The starting design is a nanobody that sits against the helices and loops of a barstar (barnase inhibitor) domain-containing protein from Alcaligenaceae. The binding effects described here all come from structure-based prediction, and neither structures nor outcomes are measured.

Target: MTRSGLSPLQKQLQRGGVLDSSAHAPDALADAAREQGLAFFSADCDRARSRSAAMRAIAKAVDFPEFFGGSFDALYDCLCDTVLDQKGGVVLWLEKLHSGDPALKDDAKRIETVCGDVADFAKENGRVFAFAISHAGRHPDPVPGEAQSWSATGGD

Starting nanobody: QVQLQESGGGLVQAGGSLRLSCAASGRTDESRAWGWFRQAPGKEREFVAAIFGRRSSTNYADSVKGRFTISRDNAKNTVYLQMNSLKPEDTAVYYCAAIQRVSKRSAYLYWGQGTQVTVSS

Predicted complex (target, then binder):
Amino acid sequence: MTRSGLSPLQKQLQRGGVLDSSAHAPDALADAAREQGLAFFSADCDRARSRSAAMRAIAKAVDFPEFFGGSFDALYDCLCDTVLDQKGGVVLWLEKLHSGDPALKDDAKRIETVCGDVADFAKENGRVFAFAISHAGRHPDPVPGEAQSWSATGGD
Amino acid sequence: QVQLQESGGGLVQAGGSLRLSCAASGRTDESRAWGWFRQAPGKEREFVAAIFGRRSSTNYADSVKGRFTISRDNAKNTVYLQMNSLKPEDTAVYYCAAIQRVSKRSAYLYWGQGTQVTVSS
């Protein structure tokens, strides 16, 4: 039996570009990527409070070369090369990027723009680049040395 | 295969400037990355600067940021390192490297022979 059509997710992956992170779990994306011959990367951005930290999270997840400097142009160049290294292409999940934090709002928008540009590059080269951003809100303020204590119900 | 030839090294007083060149010949493919590394006596070779990608992305070691500038001339297959505000700590043999794969860590395939830079106090 042949499937007359791909699942909605499989069709979305083949089109590339942005995926709705609220509609998909990362594990489901990883499985669908494998079925389509695509590499899957998940970058945990939750602890990133700055552009540099977010870039390092992505670089670690995708294994960028050591000369990656963390600029937006470098992100574009390294992701494009990652796409070309993969036969079908790439699916990238950005976990808990704090787009709702004023310190990261503009940088998160730029990261999304870069990922969109990489998707266009991939398409021009017969590859897929699809990505999803799990957006998060404002980071909690740092706890001062003698300021309000954290509730101890689970942390220790 | 690629052959790399550095030039422009020498002796300079602290605060001075030098411009290193690295001419590439042979097979020079598009989208190659270029790097400068250096090795001081008794130390391991360390990264200095790289230029790579379609957008000419650059990166620098913290110790040289603001003082060194990497650039390239694609028509001449030549990479440059402009070194300003030189310090005695910059004394080293400087090596040019051609990097075959940008998406891989430490994918350095070809090295030049090096050029000595000596910064006197």

Numbering is sequential along each chain. The binder surrounds target Phe67 with Ala33, Phe47, Ala50, Phe52, Asn59, Ile99 and Tyr108. Its CDR2 loop lies against the helical stretch bearing target Asp73 and Asp77, while CDR3 reaches target Asp63, Asp81 and Asp85. Each variant is compared with the parent sequence, the best design so far, and its mutations are kept only if it does better.

Q: Binder Ser57, in CDR2, hydrogen-bonds to target Asp77 and the backbone of Asp73 and Ala74. Does Ser57 to Thr give better predicted affinity than the parent sequence has?

A: No, far poorer, and no reliable pose emerges. Threonine keeps the hydroxyl but adds a methyl, which may crowd this spot.

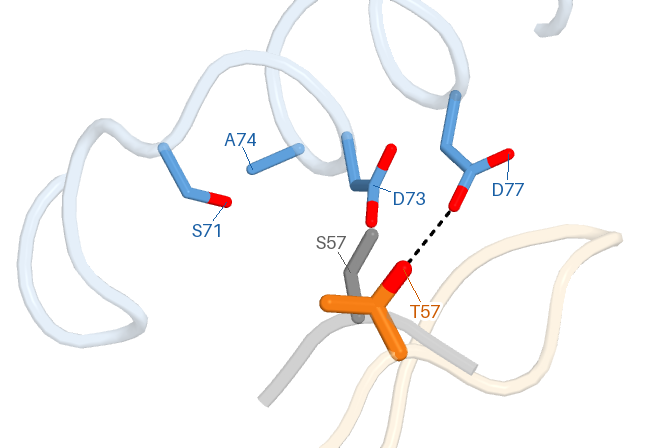
Ser57 to Thr near target Asp73, Ala74 and Asp77, with the old side chain gray, the new orange and the target blue. Only one of the repeated predictions is pictured each time, with dashes for its possible hydrogen bonds; the text counts only contacts that most of the models share.

Q: Binder Asn59 touches target Phe67 and Gly69, Arg101 forms a salt bridge with Asp85, and Ser103 contacts Asp81 and Asp85. Is the binder improved by Asn59 to Ser, Arg101 to Tyr and Ser103 to Gln?

A: It appears not; predicted binding hardly changes. Ser59 still holds target Phe67, Gln103 rests on Thr82 and Asp85, and Tyr101 finds no lasting partner. Binder Arg32 takes over the Asp85 salt bridge, perhaps compensating.

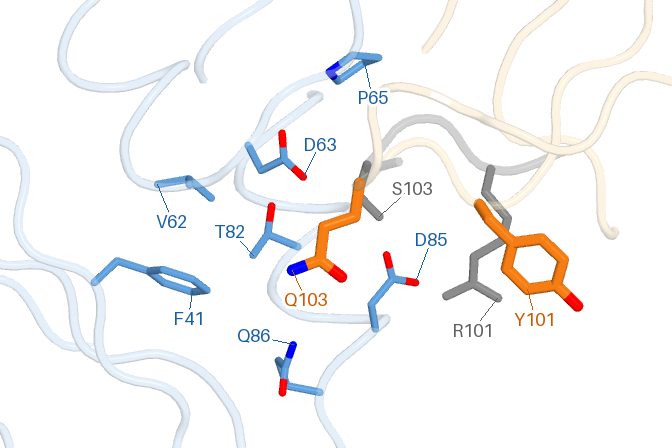
Ser103 to Gln and Arg101 to Tyr near target Thr82 and Asp85.

Q: Binder Gly53 grazes target Asp77, Arg105 pairs with Asp63 and touches Pro65, and Tyr108 leans on Phe67. Which way does predicted affinity move with Gly53 to Asn, Arg105 to Lys and Tyr108 to Ser?

A: Sharply downward, leaving no dependable pose. Losing the ring beside target Phe67 could matter, but the three effects cannot be separated.

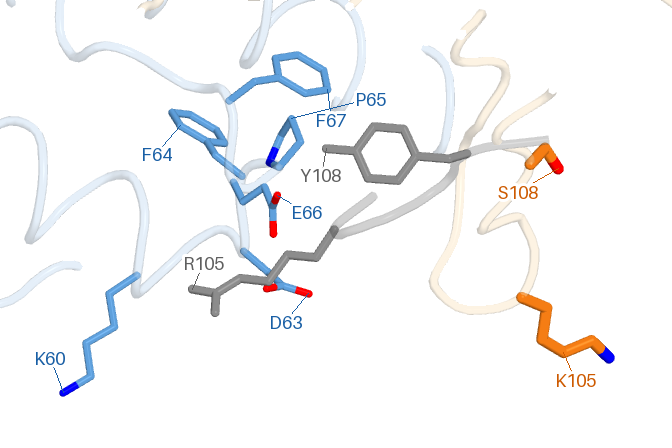
Arg105 to Lys and Tyr108 to Ser, overlaid on the parent's pose near target Asp63, Pro65 and Phe67.

Q: Binder Phe52 nestles among target Phe67, Phe68, Ala74, Asp77 and Cys78, while Ser103 hydrogen-bonds to Asp85. In what direction, if any, would Phe52 to Val with Ser103 to Thr move predicted binding?

A: Far downward, with the binder's placement uncertain. Valine probably underfills this largely hydrophobic site, though Thr103 may contribute.

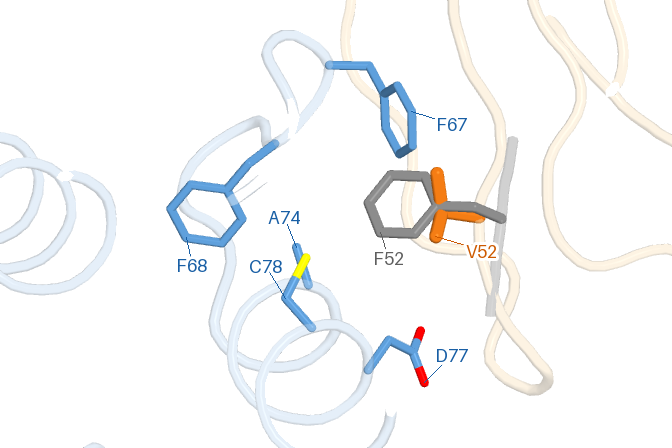
Phe52 to Val, overlaid on the parent's pose among target Phe67, Phe68 and Cys78.

Q: Binder Arg55 forms salt bridges with target Asp73 and Asp117 and lies against Tyr76; Tyr108 touches Phe67. Do Arg55 to Tyr and Tyr108 to His give better predicted affinity?

A: No, much poorer, and the model cannot settle on a pose. Removing a positive charge from between two aspartates is a plausible cause, although His108 is not cleared.

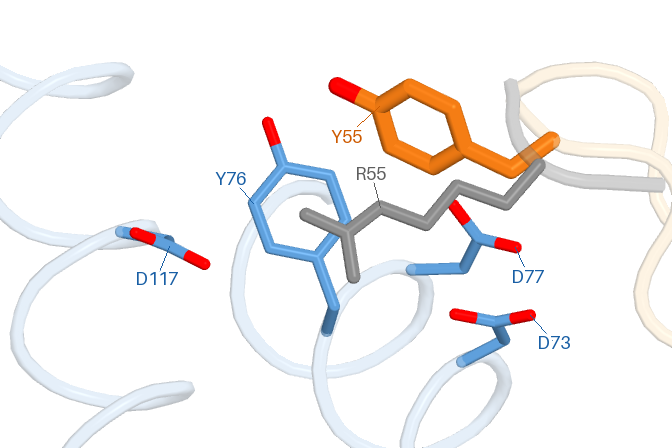
Arg55 to Tyr, overlaid on the parent's pose near target Asp73, Tyr76 and Asp117.

Q: Binder Phe52 lies against target Phe67 and Phe68, and Arg55 bridges Asp73 and Asp117. Is the binder improved by Phe52 to Tyr with Arg55 to His?

A: It appears not; predicted binding worsens greatly, with no trustworthy pose. The added hydroxyl may fit badly in a greasy site, and histidine, short and mostly neutral, is a weak substitute for arginine. Either could be responsible.

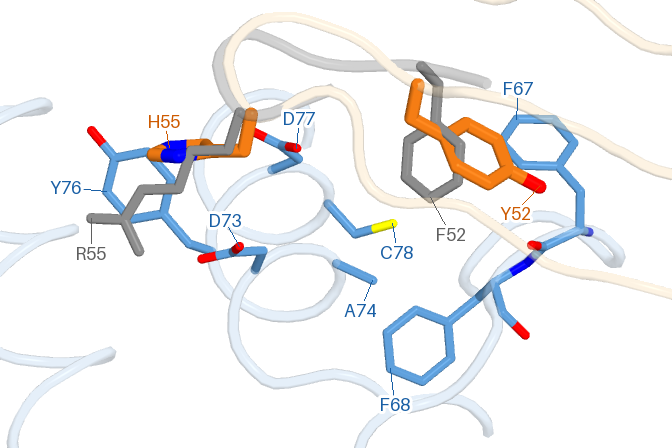
Phe52 to Tyr and Arg55 to His, overlaid on the parent's pose near target Phe67, Asp73 and Tyr76.

Q: Binder Ala33 and Tyr108 flank target Phe67, while Arg55 holds its two aspartates. Where does predicted affinity go with Ala33 to Ser, Arg55 to Leu and Tyr108 to Arg?

A: Steeply downward, again without a convincing pose. All three replacements of Arg55 fare badly, suggesting that its charge matters, but each comes with other mutations.

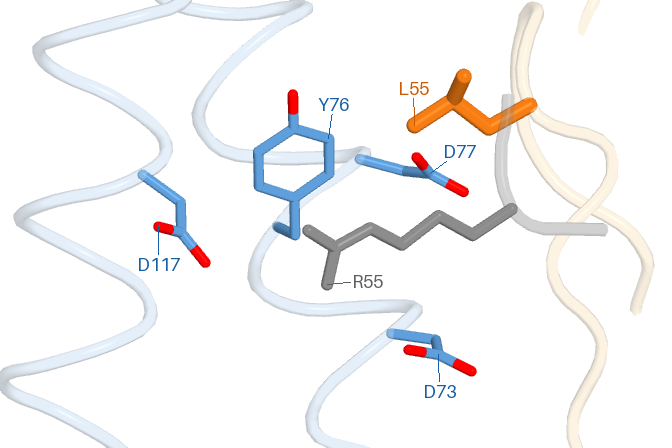
Arg55 to Leu near target Asp73, Tyr76 and Asp117.

Q: Binder Val102, in CDR3, makes no consistent contact with the target. In what direction, if any, would Val102 to Leu move predicted binding?

A: Strongly upward, and this variant becomes the parent sequence. Leu102 reaches target Pro65, Phe67, Cys78 and Asp81, and its backbone hydrogen-bonds to Asp81. Binder Lys104 also gains a backbone bond with target Asp63. The longer side chain likely fills a hydrophobic gap and steadies the loop.

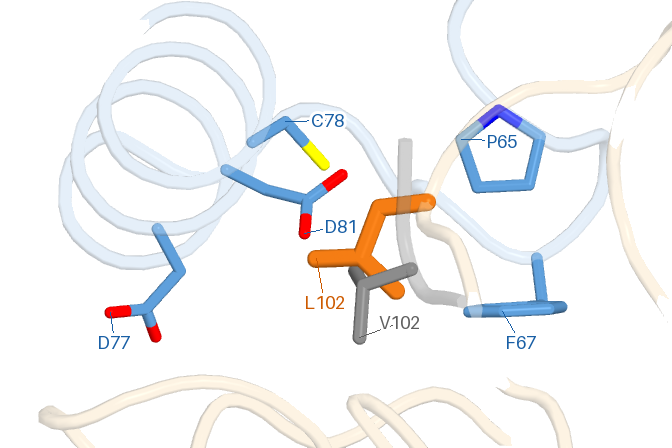
Val102 to Leu among target Pro65, Phe67, Cys78 and Asp81.

Q: Binder Ala33, in CDR1, touches target Phe67, and Arg101 pairs with Asp85. Do Ala33 to Gly and Arg101 to Thr give better predicted affinity?

A: No, about equal, so neither is kept. Gly33 loses target Phe67, but Thr101 hydrogen-bonds to Asp81 and Asp85, and binder Ser103 also bonds to Asp85. These gains may offset the lost packing and salt bridge.

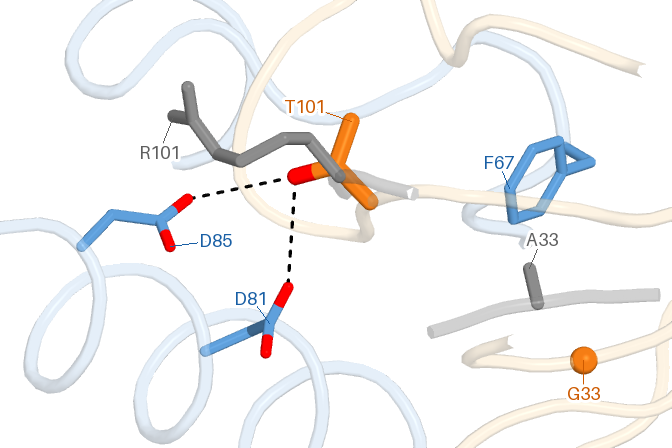
Arg101 to Thr and Ala33 to Gly near target Phe67, Asp81 and Asp85.

Q: Binder Ser57 still bonds to target Asp73, Ala74 and Asp77. With Leu102 in place, is the binder improved by Ser57 to Thr?

A: It appears not; predicted binding worsens greatly. Thr57 keeps a hydrogen bond to target Asp77 but loses those to the backbone of Asp73 and Ala74. The methyl seems to prevent a close approach.

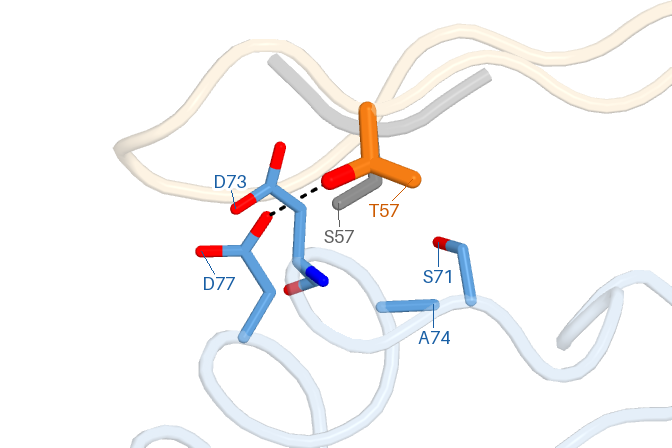
Ser57 to Thr beside target Asp73, Ala74 and Asp77.

Q: Binder Lys104 meets target Asp63 backbone to backbone, and Tyr108 now lacks a steady contact. Which way does predicted affinity move with Lys104 to Ser and Tyr108 to Phe?

A: Upward, and both mutations join the parent sequence. Ser104 keeps the backbone bond and adds another hydrogen bond to target Asp63, while Phe108 rests against Phe67. A short hydroxyl suits the carboxylate and a nonpolar ring suits the phenylalanine, so either may help.

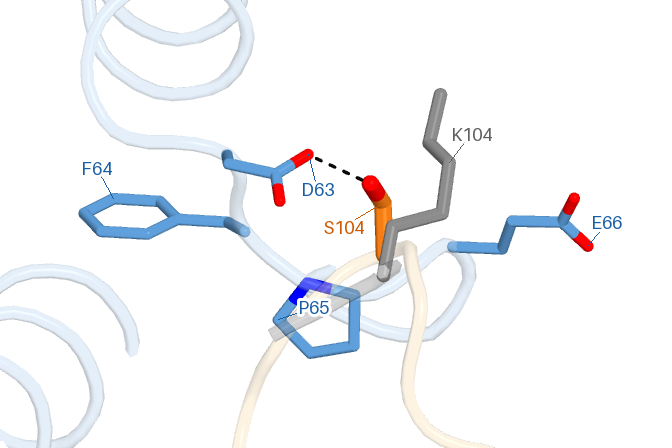
Lys104 to Ser beside target Asp63 and Pro65.

Q: Binder Arg101 lies against target Asp85 in a salt bridge. In what direction, if any, would Arg101 to Ser move predicted binding?

A: Downward. Ser101 keeps only a hydrogen bond to target Asp85. The lost charge probably costs something here, whereas the Tyr101 and Thr101 variants had other contacts to compensate.

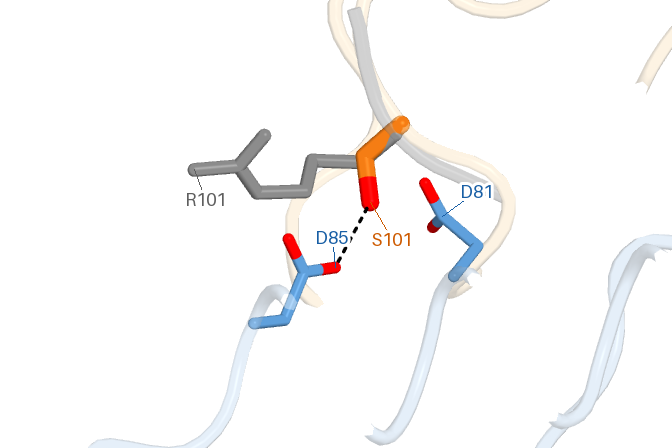
Arg101 to Ser near target Asp81 and Asp85.

Q: Binder Arg54 touches target Phe121 and bonds through its backbone to Asp77; Arg101 pairs with Asp85. Do Arg54 to Leu and Arg101 to Ser give better predicted affinity?

A: No, poorer. Leu54 preserves both contacts, while Ser101 again trades the salt bridge for a hydrogen bond. Since Ser101 alone fares similarly, it probably explains the decline.

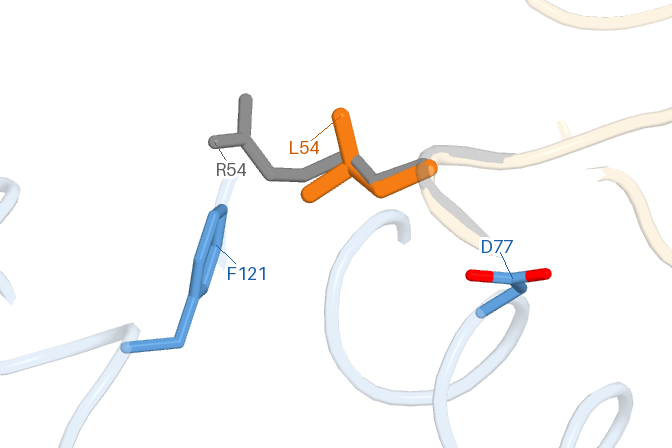
Arg54 to Leu near target Asp77 and Phe121.

Q: Binder Glu30 has no regular target contact, Arg54 touches target Phe121 and Asp77, and Ser57 bonds to Asp73, Ala74 and Asp77. Is the binder improved by Glu30 to Ser, Arg54 to Leu and Ser57 to Gly?

A: It appears so; predicted binding strengthens, and all three carry forward. Leu54 now spreads across target Tyr76, Asp77, Cys80 and Phe121. Gly57 only brushes Asp73, and Ser30 stays clear of the target. Binder Gly53 gains a backbone bond to target Asp77 and Arg101 a salt bridge with Asp81, while Arg55 loses its bridge with Asp73. Glycine may let CDR2 settle differently, and removing Glu30 may ease repulsion from this acidic surface, but neither is tested alone.

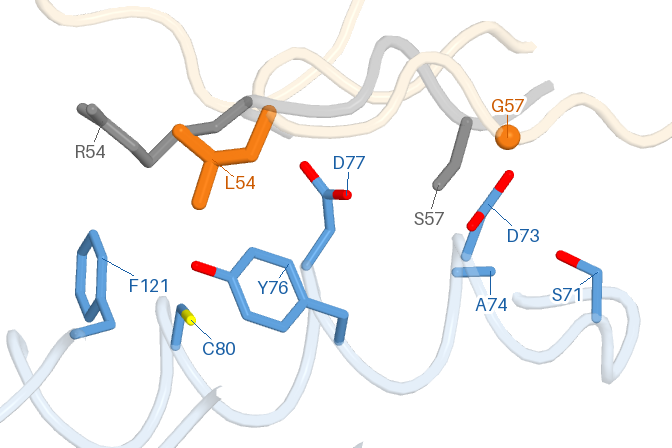
Arg54 to Leu and Ser57 to Gly near target Asp73, Tyr76, Cys80 and Phe121.

Q: Binder Ser103 now hydrogen-bonds to target Asp63. Where does predicted affinity go with Ser103 to Asn?

A: Essentially nowhere, so serine stays. Asn103 touches target Asp63 without that bond, and binder Arg105 loses some contact with Asp63. These interactions seem to matter little.

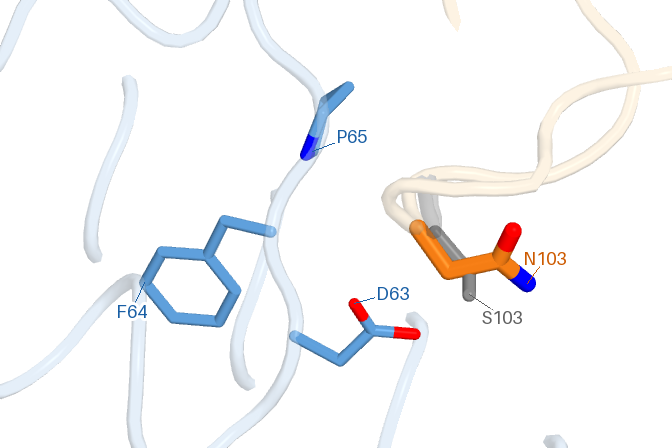
Ser103 to Asn near target Asp63 and Pro65.

Q: Binder Gly53 bonds through its backbone to target Asp77, and Leu109, in CDR3, has no stable contact. In what direction, if any, would Gly53 to Arg with Leu109 to Lys move predicted binding?

A: Upward, and both are kept. Arg53 retains the backbone bond, while Lys109 stays off the target. Binder Ala33 and Phe108 regain target Phe67, while Ser103 and Arg105 lose contacts with Asp63. The contacts do not clearly explain the gain; two added positive charges may attract the acidic target from a distance.

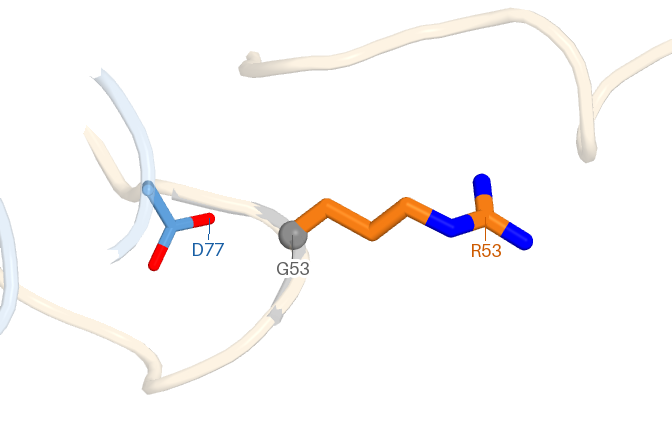
Gly53 to Arg beside target Asp77.

This last variant is the best overall, with a confidently modelled interface and far better predicted binding than the starting design.

Final nanobody: QVQLQESGGGLVQAGGSLRLSCAASGRTDSSRAWGWFRQAPGKEREFVAAIFRLRSGTNYADSVKGRFTISRDNAKNTVYLQMNSLKPEDTAVYYCAAIQRLSSRSAFKYWGQGTQVTVSS

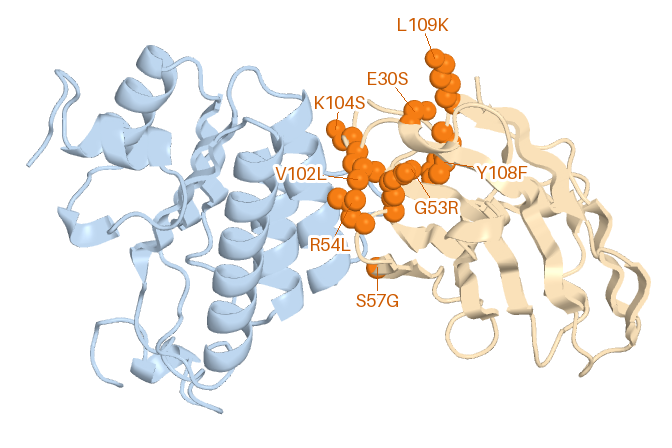
The final complex, with the target pale blue, the binder pale orange and side chains that differ from the start as orange spheres.

The predictions favor a hydrophobic enclosure for target Phe67, built from binder Ala33, Phe47, Ala50, Phe52, Ile99, Leu102 and Phe108. Leucine at 102 is the clearest single gain. Binder Leu54 covers a second patch at target Tyr76, Cys80 and Phe121.

Around these patches, the predictions favor partners for the target's aspartates: binder Arg55 for Asp117, Arg32 for Asp81, Arg101 for Asp85, and Ser104 and Arg105 for Asp63, with the backbone of binder residues 53 to 55 holding Asp77. Position 57 appears to need serine or glycine. The predictions argue against threonine there, against serine at 101 and, less conclusively because other mutations came along, against replacing Phe52 or Arg55.